The target is a PurM-like C-terminal domain-containing protein from a Candidatus Rokubacteria bacterium.

Target sequence: MVSVTLLGEAARPVLRSTARPGDVVAVTGTLGRSAAGLAVLERETAPRGVDAARLDDVTGAHLRPRPRVDEGRWLAGAGGVTAMMDLSDGLATDLGRLVAESGAGARVDVERLPIAAATRVVAEALDADPVDWATGGGEDYELLVVCEPTALARLRDGLPAATGTMLTAVGEIVAGSGTRWLDGRGRAVAVAPGFEHFRE

Starting nanobody, numbered sequentially along the chain: QVQLQESGGGLVEAGGSLRLSCLGSGLTISDYIIGWFRQAPGKEREFVASIIASSGITNYADSVKGRFTISRDNAKNTVYLQMSSLKPEDTAVYYCAGFLPFEPGVWGQGTQVTVSS

Computed backbone of the complex, before any changes:
């Protein structure tokens, strides 16, 4: 199954190498900001107790996404990246497609997901779980990056130096199929993209 | 031998300023992307700022935008980090690093910055 190429004025390239068990799963930037922005925009009034800068941060992420073209180019040329695609339909859906195409599975530590402070503040104000937005929220337009474990340190340090955008390791590719979502104690967390409100 | 050496760290009151320097030896900084990173006790190392030394293009972490300025003097083979409006949460060991494509980063030994309230 091929990765989905998404919104914007031009299709963005997807690096089509096969992810292998032991590879690191990482993401650029932060997740769930667009979903937080949408949640704010769907309201008649602004959430109470959230300053204008934070509201602008998340609503801007939804209304004016910045595709990671420069980051993708840098990562493709850096060596050690084994698979890469845009995050458009949410991490759960997109990672599921990537590992299915590679004939593998994944595990993701939900406590390692990079979630912006603005997203967390909005989630608290709306009584929402920011992890639901980070795993199931669409239209982030960050990159899902799979890399050799020996390359992780170089990629993690070099990407922000070159582009200003962070790369965060969130899990690993494993043998088998499907994605397992774990909390910080290694216990399963339910994430079900086909049915879900953000809490699942 | 290729080295980066940080200097200028120290103790400063909240609201104060410091300037860190990163001197290259055995390398020409204009060939590199030079970055500043920091690591507070018990935390992961985090990106602070970078400069492409040949072109002067800069990047900043959100937490320091508007307060920190990175600059370079290619003739002195030195990159600077001007830190202003310092906060206790800026307390960390600050590292300078140089990057080329396809190579491990070159890292300095770090300089301590402590911001007292």

Every structure here, and every verdict on whether a change strengthens, weakens or preserves binding, is computed rather than measured.

## Variant 1: P101→L

The binder's P101, in CDR3, has no lasting contact with the target. P101→L is predicted to make binding much weaker than in the starting design. The variant cannot be placed reliably on the target. Proline restricts the backbone, so it may be holding this loop in shape.

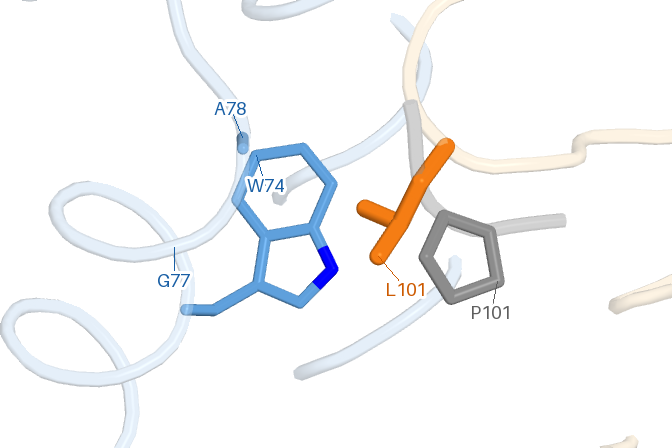
P101→L near target W74, G77 and A78, with the old side chain gray, the new one orange and target residues blue. Here and below, any dashes link polar atoms that lie close in one sampled model; the description keeps to bonds found in a majority of the models.

## Variant 2: N59→Y/P101→L

The same leucine is paired with a change in CDR2, where N59 rests against target T163 and G164. The prediction is a steep decline from the starting design. No dependable binding arrangement emerges. Since P101→L alone has this effect, we learn little about the tyrosine.

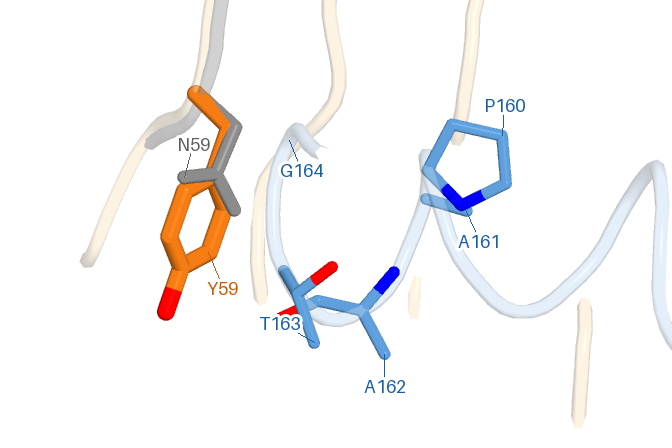
N59→Y laid onto the earlier design's pose, with target P160 through G164.

## Variant 3: F102→G

In CDR3, F102 lies against G77 and A78 of a target helix. The binder with F102→G is expected to bind far less avidly than the starting design. Its position on the target is uncertain. Glycine leaves no side chain to reach the helix and probably loosens the loop.

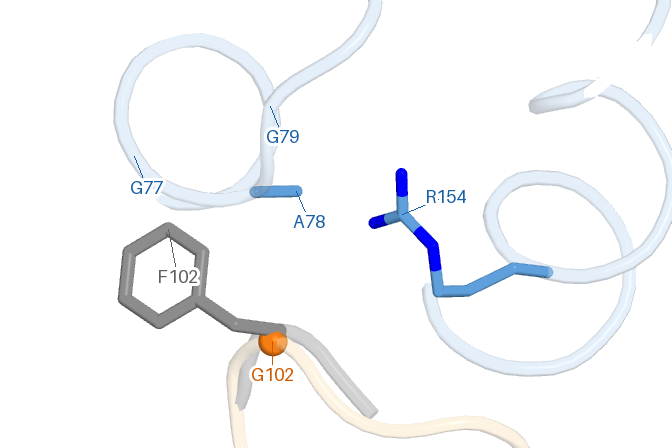
F102→G laid onto the earlier design's pose, with target G77, A78, G79 and R154.

## Variant 4: I33→V

In CDR1, I33 touches target A161 and A162. The I33→V form performs worse in the calculations than the starting design, and its placement is unreliable. Valine is one carbon shorter and may fall short of the alanines, whose small methyl groups require a close approach.

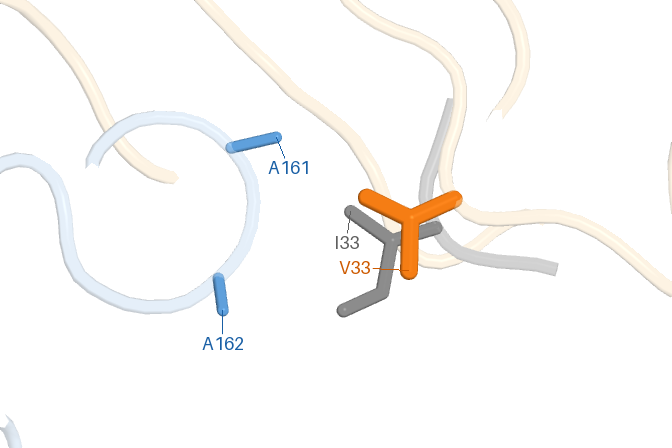
I33→V beside target A161 and A162.

## Variant 5: D31→N/N59→Y

D31, in CDR1, has no regular partner on the target, while N59 meets target T163 and G164. D31→N/N59→Y is predicted to improve binding, and this becomes the best design so far.

N31 still makes no lasting contact. Y59 keeps both of asparagine's partners and adds A162, and the binder's framework residue E44 gains a salt bridge to target R156. A broad ring lying over the helix end and adjoining loop plausibly helps, but this variant cannot separate that from the removal of a negative charge at 31.

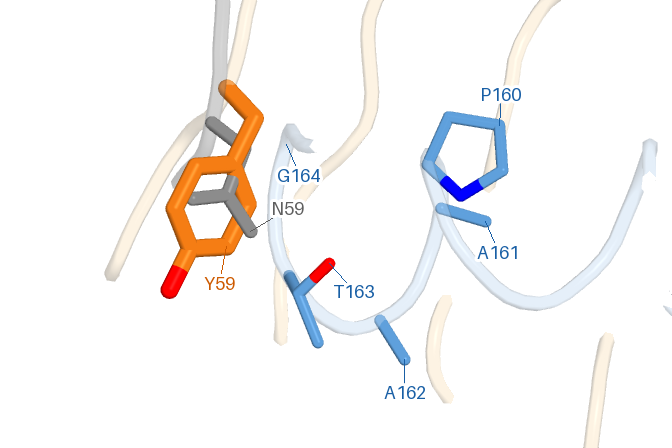
N59→Y beside target P160 through G164.

## Variant 6: P101→L

P101, still without a steady target contact, is now replaced in the improved design. After P101→L, the modelled affinity is much lower than for the best design so far. Again no trustworthy complex results, which supports a role for proline in shaping CDR3.

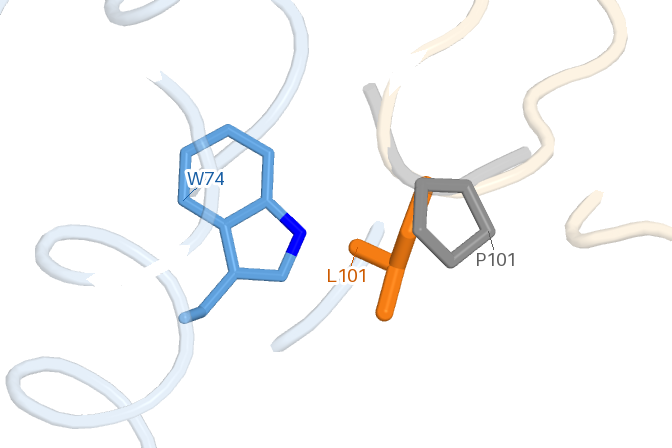
P101→L laid onto the earlier design's pose, with target W74.

## Variant 7: I33→M

This change swaps the binder's branched isoleucine, next to target A161 and A162, for a flexible chain. I33→M makes computed binding far weaker than in the best design so far. The binder's placement is unresolved. Methionine and valine are both hydrophobic, so the position seems to depend on shape as well.

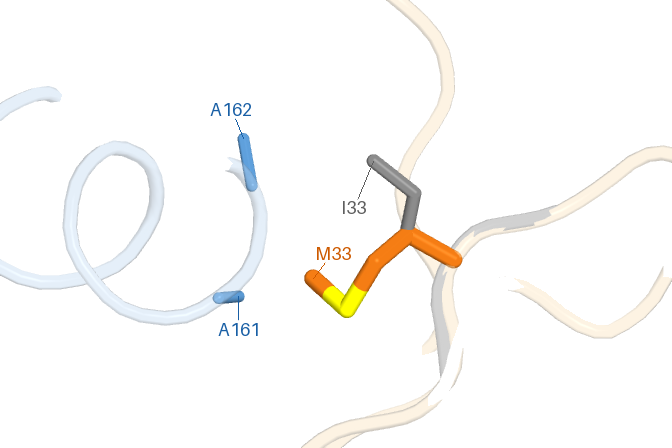
I33→M laid onto the earlier design's pose, with target A161 and A162.

## Variant 8: I33→W/F99→I

The binder's I33 touches target A161 and A162, and F99, in CDR3, also meets A161. The forecast is a large drop in affinity from the best design so far. No credible arrangement is found. Tryptophan may crowd the alanines, although either change could contribute.

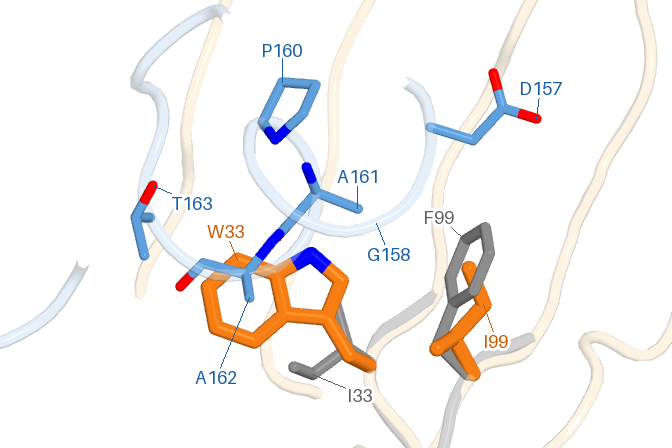
I33→W/F99→I laid onto the earlier design's pose, with target D157, G158 and P160 through T163.

## Variant 9: G105→P

G105, in CDR3, makes no persistent contact with the target. With G105→P, the binder is predicted to bind more avidly than the best design so far, and the change is carried forward. P105 now leans against target R154. Its ring offers a small nonpolar surface and probably stiffens the loop, reducing the flexibility that must be given up on binding.

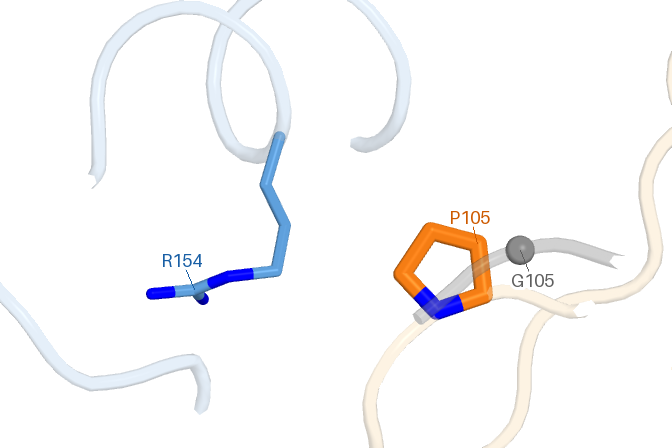
G105→P beside target R154.

## Variant 10: S50→E/P105→Y

In CDR2, S50 touches target A161 and hydrogen-bonds to its backbone, while P105 meets target R154. The S50→E/P105→Y form is computed to perform far worse than the best design so far. Its pose is too uncertain for reading contacts. Glutamate may be too large and too charged for serine's place, and tyrosine gives up proline's rigidity, but the effects cannot be separated.

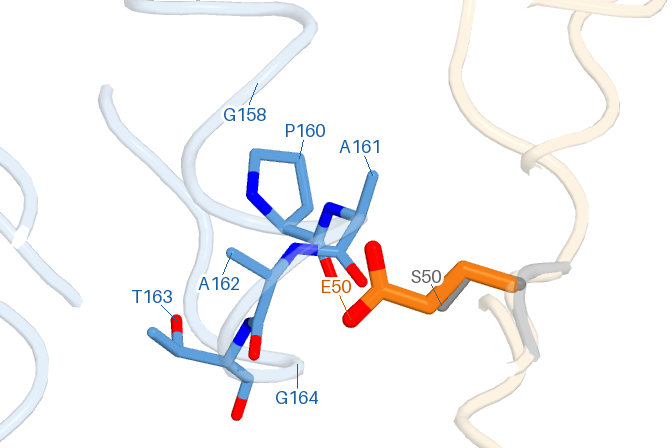
S50→E laid onto the earlier design's pose, with target G158 and P160 through G164.

## Variant 11: S30→R/Y59→N

S30, in CDR1, has no stable target contact, whereas Y59 spans target A162, T163 and G164. S30→R/Y59→N is predicted to impair binding severely relative to the best design so far. R30 finds no steady partner, and N59 retains only G164. The shrunken contact suggests that tyrosine matters, though the added positive charge may also play a part.

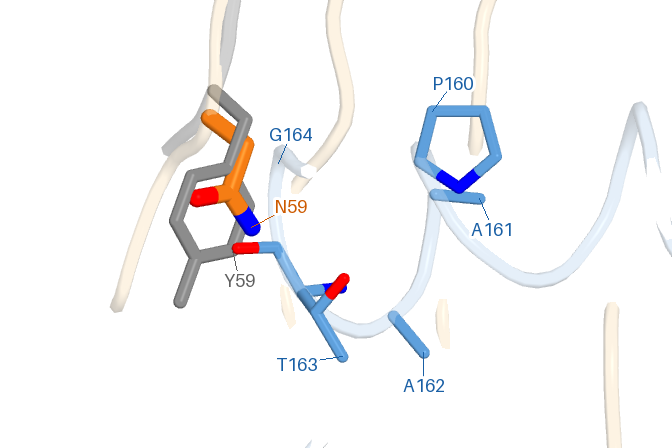
Y59→N beside target P160 through G164.

## Variant 12: S50→A/F102→H

The binder's S50 hydrogen-bonds to the backbone of target A161, and F102 sits against target G77. After S50→A/F102→H, the expected affinity falls far below that of the best design so far. The complex cannot be modelled with confidence. Alanine lacks the hydroxyl for that hydrogen bond, a possible cause, but the smaller, more polar ring at 102 could also be responsible.

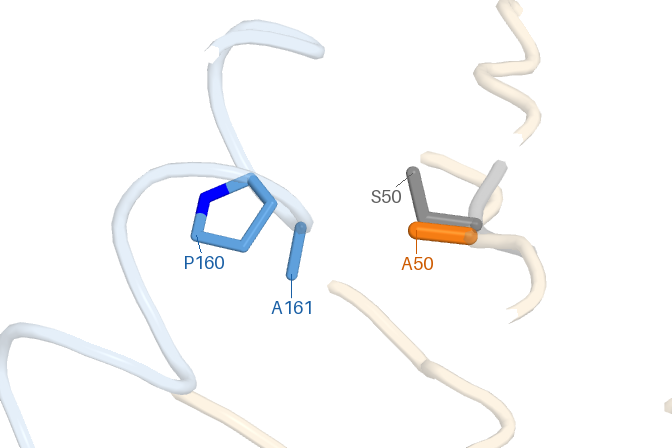
S50→A beside target P160 and A161.

## Variant 13: F102→R

Here the binder's F102, which touches target G77, changes alone. F102→R makes predicted binding stronger, giving a new best design so far. R102 stays against G77 and adds a hydrogen bond to its backbone. Glycine leaves the main chain accessible, and arginine probably suits it by combining a long stem for packing with a tip that donates hydrogen bonds.

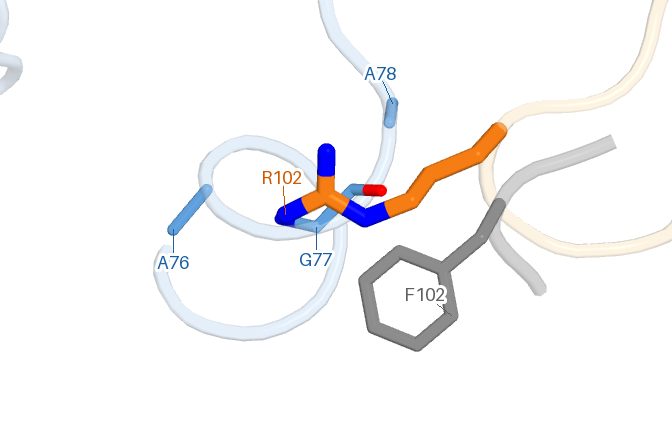
F102→R beside target A76, G77 and A78.

## Variant 14: P105→Q

This change replaces the binder's proline next to target R154. The calculations show a sharp decline from the best design so far. Yet Q105 keeps the contact with R154 and even hydrogen-bonds to its backbone, so the contacts do not explain the loss. Proline's advantage over both glycine and glutamine more likely lies in constraining the loop.

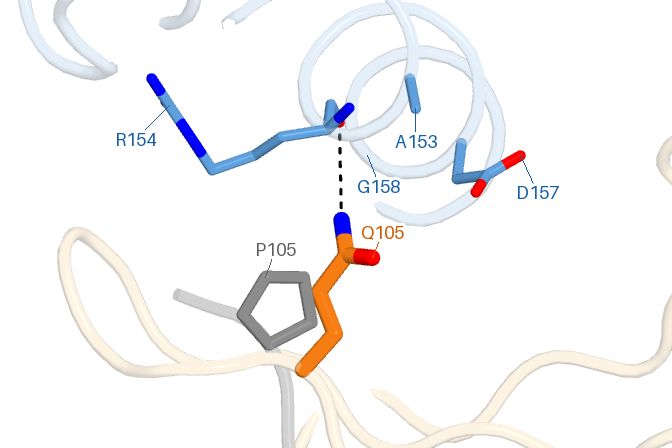
P105→Q beside target A153, R154, D157 and G158.

## Variant 15: F99→I

In the current design, F99 covers target D157, G158 and A161. The binder with F99→I is expected to bind about as avidly as the best design so far, and the change is not kept. I99 only grazes those three residues. The binder's R102 picks up target A78, while P105 loses target R154, so the loop may be trading contacts. This tolerance points to I33→W as the likelier problem in variant 8, though the background differs.

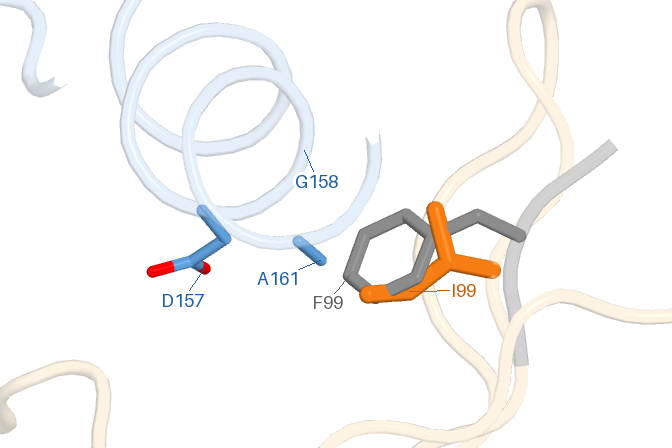
F99→I beside target D157, G158 and A161.

## Variant 16: R102→E

The binder's R102 touches target G77 and hydrogen-bonds to its backbone. The R102→E form is predicted to perform worse than the best design so far. E102 just brushes G77 and A78, and the hydrogen bond is gone. Glutamate is shorter and, when charged, cannot donate to a backbone carbonyl, which probably accounts for the decline.

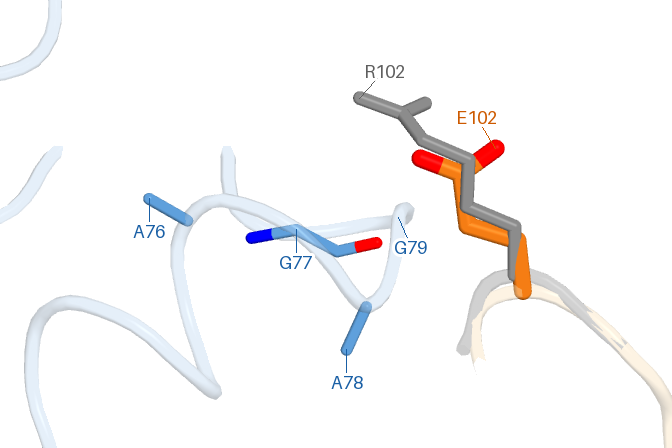
R102→E beside target A76 through G79.

## Variant 17: Y59→L

The binder's Y59 extends across target A162, T163 and G164. Y59→L is expected to impair binding greatly compared with the best design so far. L59 keeps T163 and G164 but loses A162. Leucine, like asparagine, misses that alanine, suggesting that tyrosine's reach and flat ring matter more than hydrophobicity alone.

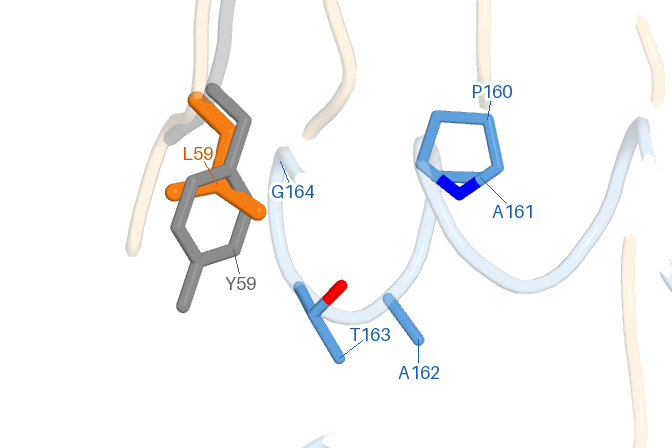
Y59→L beside target P160 through G164.

## What this target wants from a binder

The best design overall is variant 13, carrying D31→N/N59→Y/F102→R/G105→P. It is predicted to bind far better than the starting design, with a confidently modelled interface.

Final sequence: QVQLQESGGGLVEAGGSLRLSCLGSGLTISNYIIGWFRQAPGKEREFVASIIASSGITYYADSVKGRFTISRDNAKNTVYLQMSSLKPEDTAVYYCAGFLPREPPVWGQGTQVTVSS

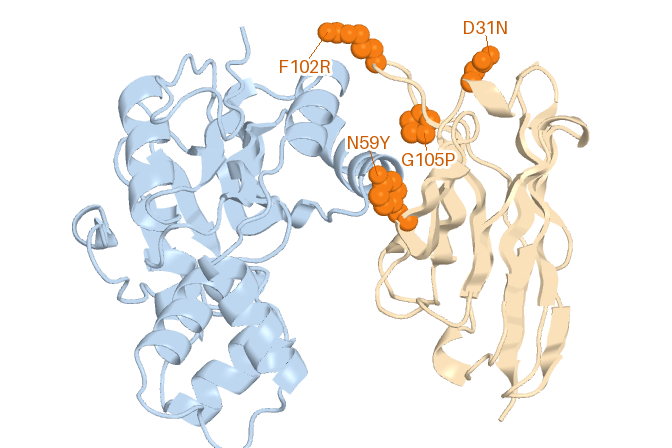
The whole final complex, with the target pale blue, the binder pale orange and the side chains that differ from the start as orange spheres.

The predictions favor a close fit around target A161 and the neighboring helix end. On the binder, this means isoleucine at 33 against the two alanines and tyrosine at 59 across target A162 to G164. Serine at 50 supplies a backbone hydrogen bond, though it was never changed alone. Position 99 accepts either phenylalanine or isoleucine.

In CDR3, the predictions favor prolines at 101 and 105, probably for loop shape, and a long hydrogen-bond donor, arginine, at 102 facing target G77. N31 is retained without evidence of a benefit of its own.

The binder's framework completes the modelled interface, although these positions were not varied. E44 and R45 form salt bridges with target R156 and D157, respectively. F37 and W107 flank target D157, and F47 meets target P160 and A161.

The predictions argue against reshaping the side chain at 33, shrinking the one at 59, placing glycine or glutamate at 102, and replacing either CDR3 proline, even for an extra hydrogen bond.